# Shaping a minibinder against an ant Nudix protein

A phenylalanine on one strand of the target sits beneath the binder's fourth helix, in a site bordered by arginines and by loops bearing tyrosines. The target is nucleoside diphosphate-linked moiety X (Nudix) motif 19 from ants (Formicidae), possibly just one domain of it, and the binder is a helical protein of 83 residues. Every structure and binding effect described here is computed, and none is measured.

Target sequence: MKAWQDAATLILAARHGQSCGRALSPAVHNYKLLCLKRHQKSSFMPGLYVFPGGTVDQADADLKWCKHLAAFGLDGDRLACLVPKTSSRPQIYQTKKNELLKEVSLRITAIRETFEECGILICRREKHRDAATGWAEHVSVPKSELRTWQSRVHDDATEFLNLCEKFECYPDLWALHEWRNWLTPTTAYEKRFNTAFYLTCMPHVPHAEYEAKEMEDLKWDTPDKLSSMGITFPPPQQCEIAHLTKIKSIDSLLNVAVKRNEEGAQLFLPVRFRMKDGTIQVLPGDTMYPDEASLVEKQLIDRSDITMSDFQKITAVKNRAEFHDSKVDVIFTDNGEDNCVAFPIPGYSKVAYGDKKTENKS

Starting binder: MKSVKDEILEIAKKFVEEMKEMPLKDAIEELIKELEKKLPKIKDPELRKEVEKLIDDLKGFLKAGADFYAMIIVDTLIVKLEQ

Folding the sequences together gives this model.
């Protein structure tokens, strides 16, 4: 019996602003990320901003895809090239009998969900060639048909293959780079998800229309803006946005994504630490991450004897999220330096309006 | 007889169990109602201030769609009350 539901998520980055010449400072991102606000009535993370994505559908792994993909030069040997050459693969990538490789089907999930949620069809028309650049392409769906197709695919995932057949295109599988595998903590109160995160770079911001049954807003913004604007993200999105604040160039981001794809996505299962003054989610790579973290057995590490500040002092290499009263601090060590990206918690009680202390002169 | 502090701890632990079985927004609303019922009975000014702040934060989270953070601040309260 499954302890969680499998999902795929797409970190979709698109070039924005002038990247050639000297119009932009090196400290400014030349790309934006796509985020969607989940409808307030959603059964999962209502009202939060998330990257495009959703749960796996059996249609995404259906062998009917094989004939369609082969028509574009993607036979079984070609598709097998998507599998990273590594001795260790997270459980989510274990292919079931009589289904497409997970490396194929999870990418189809991410592409299908991106289309149904925001109308961007990450597909190609040209036959596949080995000399791919790693950049994504998209196919324009005529404006008069777009919302109808989004609705059809939303209601029935088998319609995504029909869409690809109608527009004579195929999912741009090599443009989705394995980025990370997030598994909901064992201490989670709600249904757990095991999510494959892919990263994709587009040369331009495409037209997008969010699907109003599931979403109520759509944003394209830089990692820096997303971290500071006071909107609410789930912890995996916070961590990924925080790390992306340090990668300013989309060309650099693509290079990182290609390299990470060759190595294969790493499993990130946060382990909850209870501290004297708050909660920490500790991630792989942190010095304090336990040697053996169970995927299924509830695991809470009690360090309520010390503060989060004291815990930092005894941690040589950090990779964690600290939950404070008014903010979440994502803390990670990179090249021997500690970085901290703060996410404000919206809705947190502010200093009383009658207190006026913040208006006093220094 | 149970102290008011023990009753608040039980309310917080009940929330943790209920959110496994019902929509998170509904569990938060029930938690707020139960805490508001106990608020007048809290004599300790420090505990009263903490519970008032918790209620305000929970209401703020509901308004902002930040419901996820409710479980974190409730768990922190449980740790504090068990000390």
């Amino acid at each position: 019996m499954k302890a969680w539901q499998d999902a795929a998520t797409l970190i979709l980055a698109a070039r924005h602003g002038q990247s050639c010449g000297r119009a932009l400072s090196p400290a400014v991102h030349n790309y934006k990320l796509l985020c969607l606000k989940r409808h307030q009535k959603s059964s999962f993370m209502p009202g939060l901003y998330v990257f495009p994505g959703g749960t796996v559908d059996q249609a995404d792994a259906d062998l009917k895809w094989c004939k369609h993909l082969a028509a574009f030069g993607l036979d079984g040997d070609r598709l097998a090239c998507l599998v990273p050459k590594t001795s260790s693969r997270p459980q989510i990538y274990q292919t079931k009998k009589n289904e497409l490789l997970k490396e194929v089907s999870l990418r189809i999930t991410a592409i299908r969900e991106t289309f149904e949620e925001c109308g961007i069809l990450i597909c190609r028309r040209e036959k596949h060639r080995d000399a791919a650049t790693g950049w994504a392409e998209h196919v324009s769906v005529p404006k008069s048909e777009l919302r109808t197709w989004q609705s059809r695919v939303h209601d029935d995932a088998t319609e995504f293959l029909n869409l690809c057949e109608k527009f004579e295109c195929y999912p741009d599988l090599w443009a989705l780079h394995e980025w990370r595998n997030w598994l909901t903590p064992t201490t989670a109160y709600e249904k757990r998800f095991n999510t494959a995160f892919y990263l994709t770079c587009m040369p331009h911001v495409p037209h997008a229309e969010y699907e109003a049954k599931e979403m109520e807003d759509l944003k394209w913004d830089t990692p820096d803006k997303l971290s500071s604007m006071g909107i609410t993200f789930p912890p995996p999105q916070q961590c990924e946005i925080a790390h992306l604040t340090k990668i300013k160039s989309i060309d650099s981001l693509l290079n990182v994504a290609v390299k990470r794809n060759e190595e294969g996505a790493q499993l990130f299962l946060p382990v909850r630490f209870r501290m004297k003054d708050g909660t920490i989610q500790v991630l792989p790579g942190d010095t304090m991450y336990p040697d053996e973290a169970s995927l299924v057995e509830k695991q809470l590490i009690d360090r309520s004897d010390i503060t989060m500040s004291d815990f930092q002092k005894i941690t040589a290499v950090k990779n964690r999220a600290e939950f404070h009263d008014s903010k979440v601090d994502v803390i990670f060590t990179d090249n021997g330096e500690d970085n901290c990206v703060a996410f404000p918690i919206p809705g947190y009680s502010k200093v009383a309006y009658g207190d006026k202390k913040t208006e006093n002169k220094s | 007889m149970k102290s008011v502090k023990d009753e608040i701890l039980e309310i917080a632990k009940k929330f943790v169990e209920e959110m496994k079985e019902m929509p998170l927004k509904d569990a938060i609303e029930e938690l707020i109602k139960e805490l508001e019922k106990k608020l007048p009975k809290i004599k300790d000014p420090e505990l009263r201030k903490e519970v008032e702040k918790l209620i305000d934060d929970l209401k703020g989270f509901l308004k902002a769609g930040a419901d996820f953070y409710a479980m974190i601040i409730v768990d922190t309260l449980i740790v504090k009350l068990e000390q």

Each mutant is built on the best design so far, called the template, and compared with it.

## Helix 4 and the target's Tyr189

What happens when M71P puts a proline into helix 4 of the binder?

Prediction: The modelled interaction gets stronger, and this mutant becomes the template. The binder's Met71 rests against the target's Tyr189, and Pro71 does the same. Since the partner is unchanged, the contacts do not explain the gain. A compact, rigid ring may simply sit more easily against the tyrosine than a long, flexible chain.

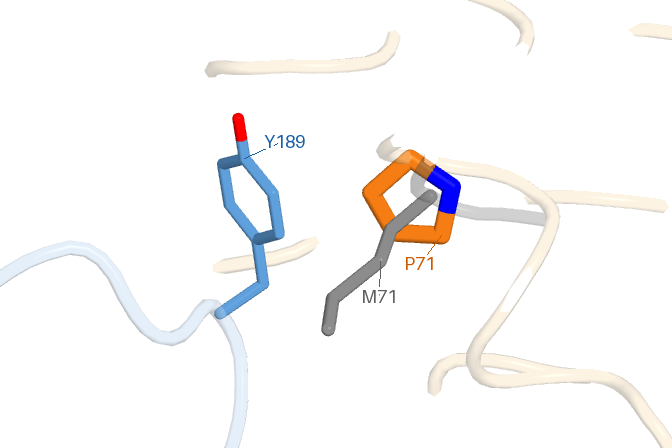
Close-up of M71P with the target's Tyr189, showing the old side chain in gray, the new one in orange and target residues in blue. Here and below, any dashes link polar atoms that lie close in one sampled model; a bond that most other predictions lack is treated as absent in the text.

How does the binder respond to K20L/Y69F/P71I, with one edit in helix 1 and two in helix 4?

Prediction: The combination is computed to be highly unfavorable, and the template stays. It removes the binder's Lys20 from near the like-charged target Lys298, takes away the hydroxyl with which binder Tyr69 hydrogen-bonds to target Gln238, and replaces the proline against Tyr189. The mutant cannot be placed on the target with confidence, so its contacts are unknown and no single edit can be blamed.

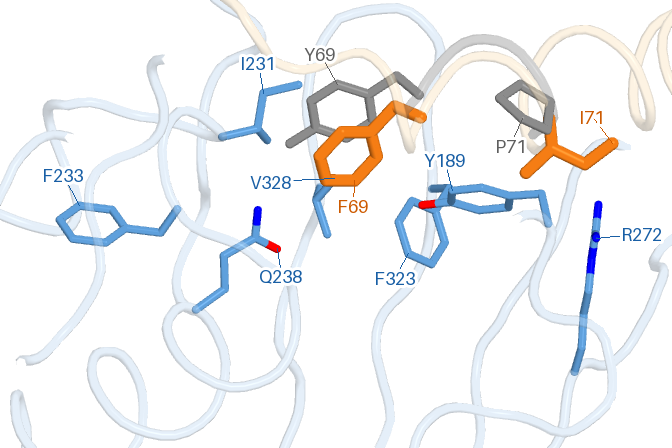
Close-up of Y69F/P71I with target residues including Tyr189, Gln238, Phe323 and Val328.

## Helix 3 and the outlying positions

What does K53A, which trims a lysine in helix 3, do to the interface?

Prediction: Predicted affinity is lower, so Lys53 is retained. In the template, this binder lysine forms a salt bridge with the target's Asp325. Alanine has neither the charge nor the reach for that, and only grazes the target's Lys350. The missing charge pair is a likely cause of the decline.

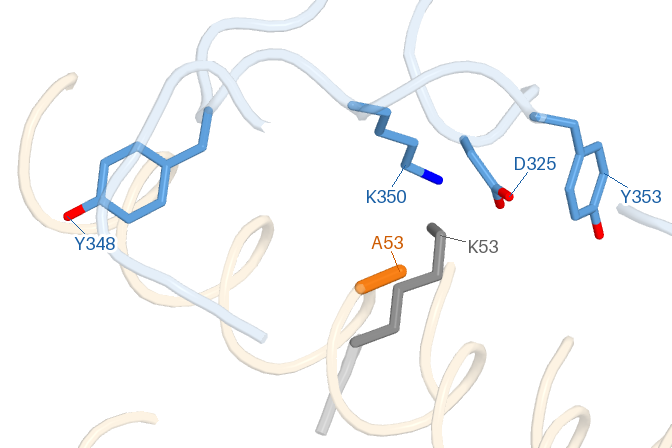
Close-up of K53A with the target's Asp325, Tyr348, Lys350 and Tyr353.

What follows from V16A/V79A/E82T, which shortens one side chain in helix 1 and two in helix 4?

Prediction: The modelled interaction gets much weaker, and the edits are dropped. The binder's Val16 and Glu82 lightly touch the target's Tyr189 and Arg274, respectively, whereas their replacements make no lasting contact. Binder Val79 lies against both Arg274 and Lys276 of the target, but Ala79 keeps only Arg274. Several small losses may add up, and smaller side chains could also loosen the binder's own fold.

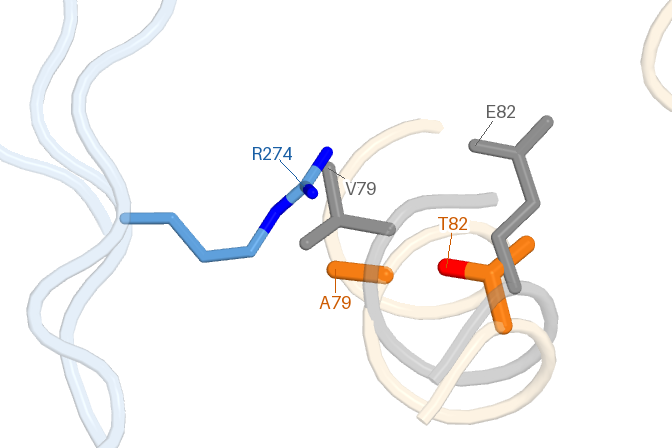
Close-up of V79A/E82T with the target's Arg274, with the old binder laid onto the new pose.

How does a charge reversal in helix 3, E52K, play out?

Prediction: Predicted affinity is essentially unchanged, and the template keeps Glu52. Neither glutamate nor lysine holds a persistent contact with the target from this binder position, which probably explains why the sign of the charge matters so little.

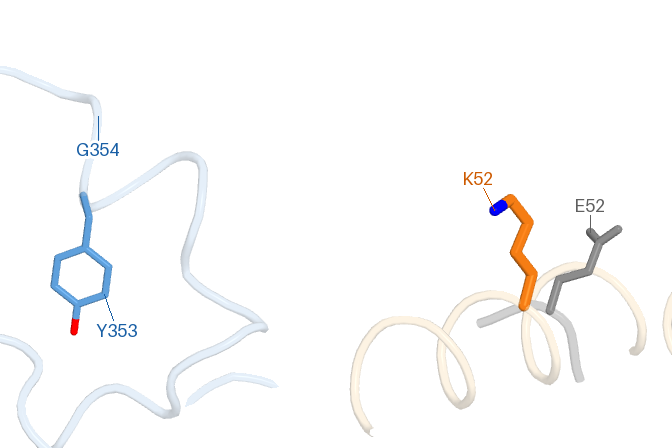
Close-up of E52K with the target's Tyr353 and Gly354.

## Helix 4 across the target's strands

What comes of Y69H, which exchanges one aromatic ring for a smaller one in helix 4?

Prediction: The edit is computed to be favorable, and His69 joins the template. The binder's Tyr69 hydrogen-bonds to the target's Gln238 and nestles against Phe323, Val328 and Ile345. Histidine gives up Gln238 and Val328, keeps Phe323 and Ile345, and hydrogen-bonds to the target backbone at His324 and Asp325. The binder's Ala66 also comes to rest on target Pro346.

Histidine carries its polar atoms within the ring, so it can pack and form hydrogen bonds at close range. That appears to suit a spot where nonpolar side chains adjoin available backbone groups.

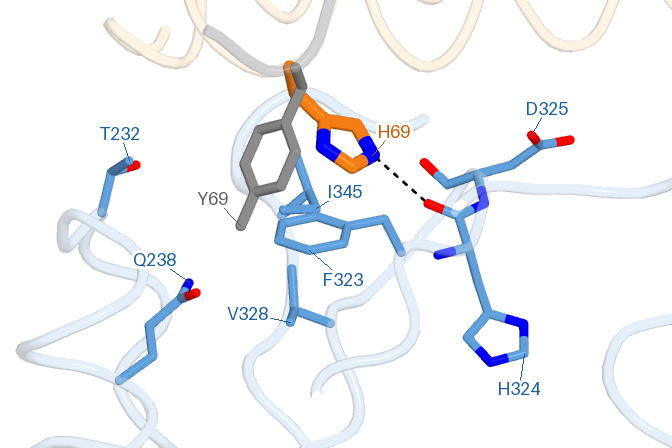
Close-up of Y69H with target residues including Gln238, Phe323, His324, Asp325 and Ile345.

What is the effect of a larger side chain one helical turn along, in I72Y?

Prediction: The modelled interaction holds about level, so Ile72 stays. The binder's isoleucine leans on the target's Phe323, and tyrosine extends that contact to Tyr189 and Thr279. Meanwhile, binder His69 loses its hydrogen bond to the backbone of target Asp325. The extra packing and the lost bond may roughly cancel.

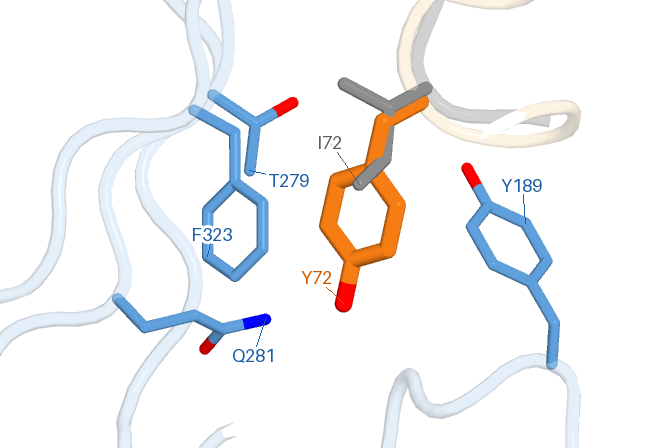
Close-up of I72Y with the target's Tyr189, Thr279, Gln281 and Phe323.

How does the design fare with T76D, which adds an acid farther along helix 4?

Prediction: Predicted affinity is far lower, and Thr76 remains. This binder threonine sits against the target's Asp277. The mutant yields no reliable binding pose, so its contacts cannot be read, but repulsion between neighboring carboxylates is a plausible cause.

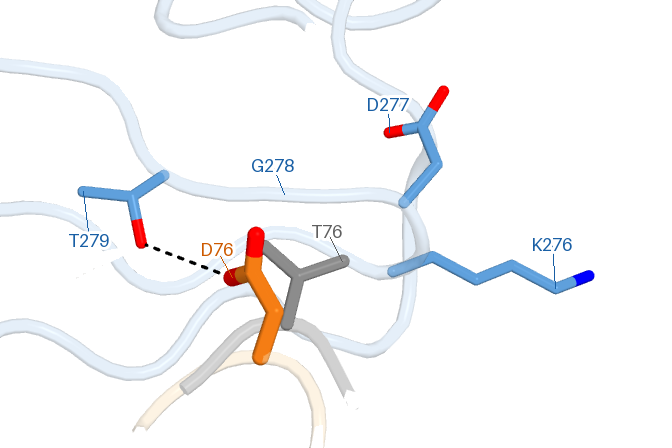
Close-up of T76D with the target's Lys276, Asp277, Gly278 and Thr279.

Where does I72T, a smaller and more polar side chain in helix 4, leave the design?

Prediction: This edit is computed to be unfavorable and is set aside. The binder's Thr72 still meets the target's Phe323, but offers it less nonpolar surface than isoleucine does. Elsewhere, binder Lys53 loses its packing against target Tyr353. Since tyrosine is tolerated at position 72 and threonine is costly, the position seems to need hydrophobic bulk more than one exact shape.

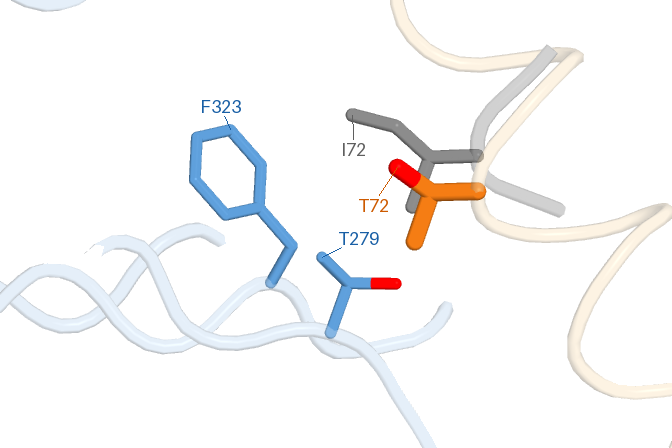
Close-up of I72T with the target's Thr279 and Phe323.

## Helices 3 and 4 beside the target's Pro346 and Tyr348

What results from D57E/A64H/I73V, with two edits in helix 3 and one in helix 4?

Prediction: The modelled interaction weakens sharply, and none of the edits is kept. The binder's Asp57 lies on the target's Tyr348 and hydrogen-bonds to the backbone of Ser349. The longer Glu57 still lies on Tyr348, but bonds to it instead of Ser349 and comes near the like-charged Asp325. Binder His64 adds target Gly347 to the Pro346 contact that alanine makes, while Val73 only brushes the target Asp325 that Ile73 packs against.

The binder's Lys53 also shifts, gaining a salt bridge with Asp325 but losing its hydrogen bond to Tyr348 and its packing on Tyr348 and Tyr353. A disturbed hold on this target loop may be responsible, though the three edits cannot be separated.

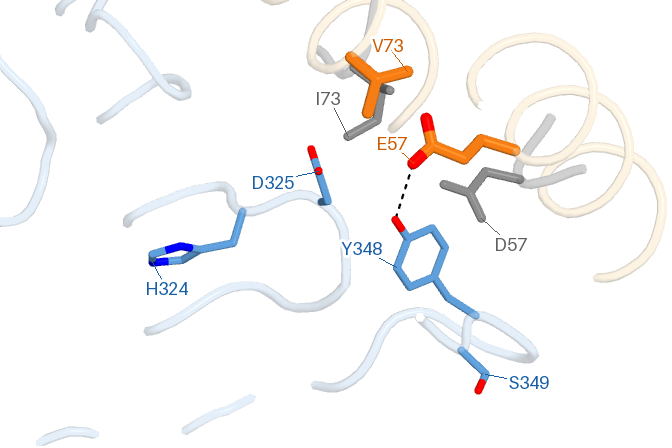
Close-up of D57E/I73V with the target's His324, Asp325, Tyr348 and Ser349.

What happens when E52D/D56K/D57N alters three acids along helix 3?

Prediction: Predicted affinity is higher, and all three edits enter the template. Where the binder's Glu52 only skims the target's Tyr353, Asp52 packs against it and hydrogen-bonds to its backbone. Binder Asp56 has its own hydrogen bond and packing with Tyr353, which Lys56 trades for faint contact with target Val351 and Ala352. Binder Asn57 preserves the Tyr348 packing and the Ser349 backbone bond without carrying a charge.

In effect, the hold on Tyr353 passes from position 56 to position 52. A less acidic helix may also sit better near the target's Asp325, but the gain can only be credited to the set.

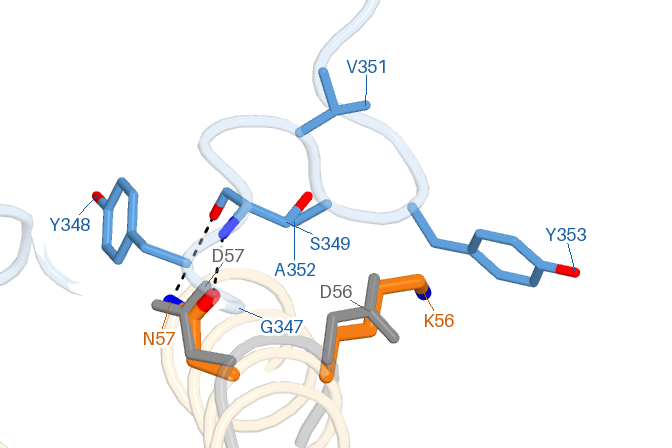
Close-up of D56K/D57N with target residues including Tyr348, Ser349, Val351, Ala352 and Tyr353.

What does a bulky ring near the start of helix 4, A66Y, bring about?

Prediction: The modelled interaction gets weaker, so the template keeps Ala66. This binder alanine touches the target's Pro346, while tyrosine also reaches Leu48, Thr232 and Ile345. The binder's nearby Phe68, however, leaves target Thr232 and picks up Met45. The new ring may crowd its neighbor out of a better position, a reminder that more contact need not mean a better fit.

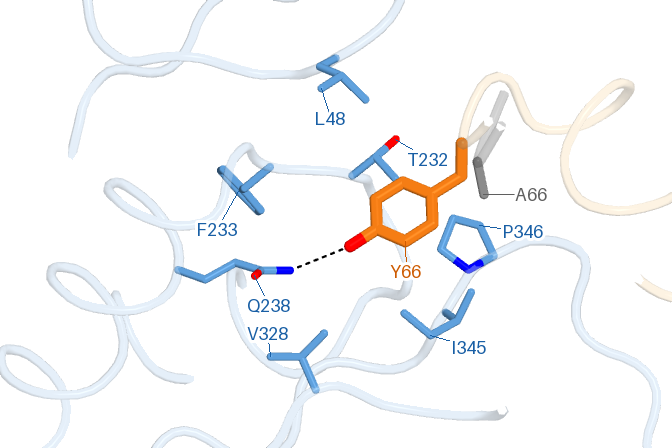
Close-up of A66Y with target residues including Leu48, Thr232, Ile345 and Pro346.

How does H69Y, which restores the original tyrosine in helix 4, behave in the present template?

Prediction: The reversal is computed to be unfavorable, and His69 stays. The binder's Tyr69 regains its hydrogen bond to target Gln238 and packs on Thr232, Phe323, Val328 and Ile345, but lacks the backbone bonds to His324 and Asp325. Binder Phe68 again leaves Thr232, this time for the target's Met45 and Pro235. Histidine thus comes out ahead in two backgrounds, perhaps through its backbone bonds and the room it leaves for Phe68.

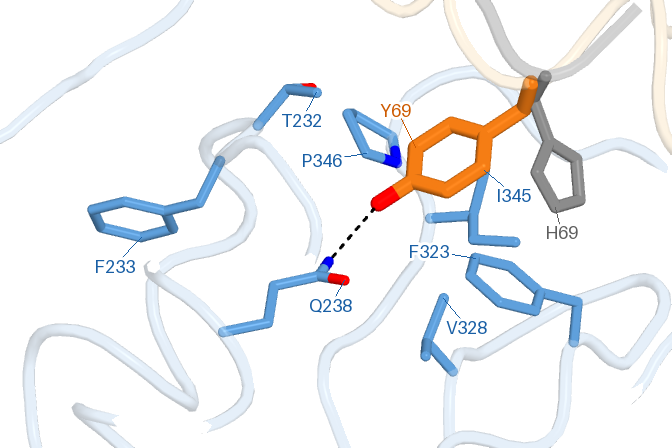
Close-up of H69Y with target residues including Thr232, Gln238, Phe323, Val328 and Ile345.

## What this target wants

The best design overall carries E52D/D56K/D57N/Y69H/M71P. Its predicted affinity is far higher than that of the starting binder, and its interface is modelled with confidence.

Final binder: MKSVKDEILEIAKKFVEEMKEMPLKDAIEELIKELEKKLPKIKDPELRKEVDKLIKNLKGFLKAGADFHAPIIVDTLIVKLEQ

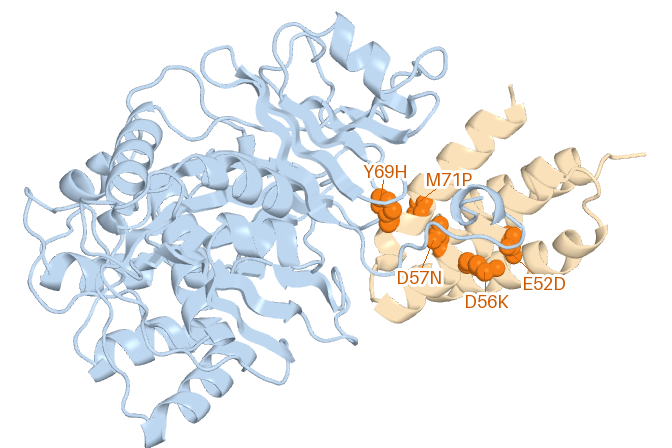
The whole final complex, with the target in pale blue, the binder in pale orange and the side chains that differ from the start as orange spheres.

At the center, the predictions favor a compact, hydrogen-bonding ring at binder position 69, where histidine packs on the target's Phe323 and Ile345 and reaches the backbone of His324 and Asp325. Around it, they favor a sizeable hydrophobic residue at 72 against Phe323, proline over methionine at 71 against Tyr189, and a small residue at 66 against Pro346.

On helix 3, they favor lysine at 53 and, as part of a set with Lys56, the short polar Asp52 and Asn57, which bond to the target backbone at Tyr353 and Ser349. The binder's Phe61 covers target Ile345, Gly347 and Tyr348, and its Asp75 pairs with Arg272 and Arg274, though neither position is varied. Binder Val79 and Glu82 also engage Arg274, but are tested only in combination.

The predictions weigh against an acid at binder position 76 beside the target's Asp277, tyrosine at 66 or 69, threonine at 72, alanine at 53, and shortening positions 16, 79 and 82 together.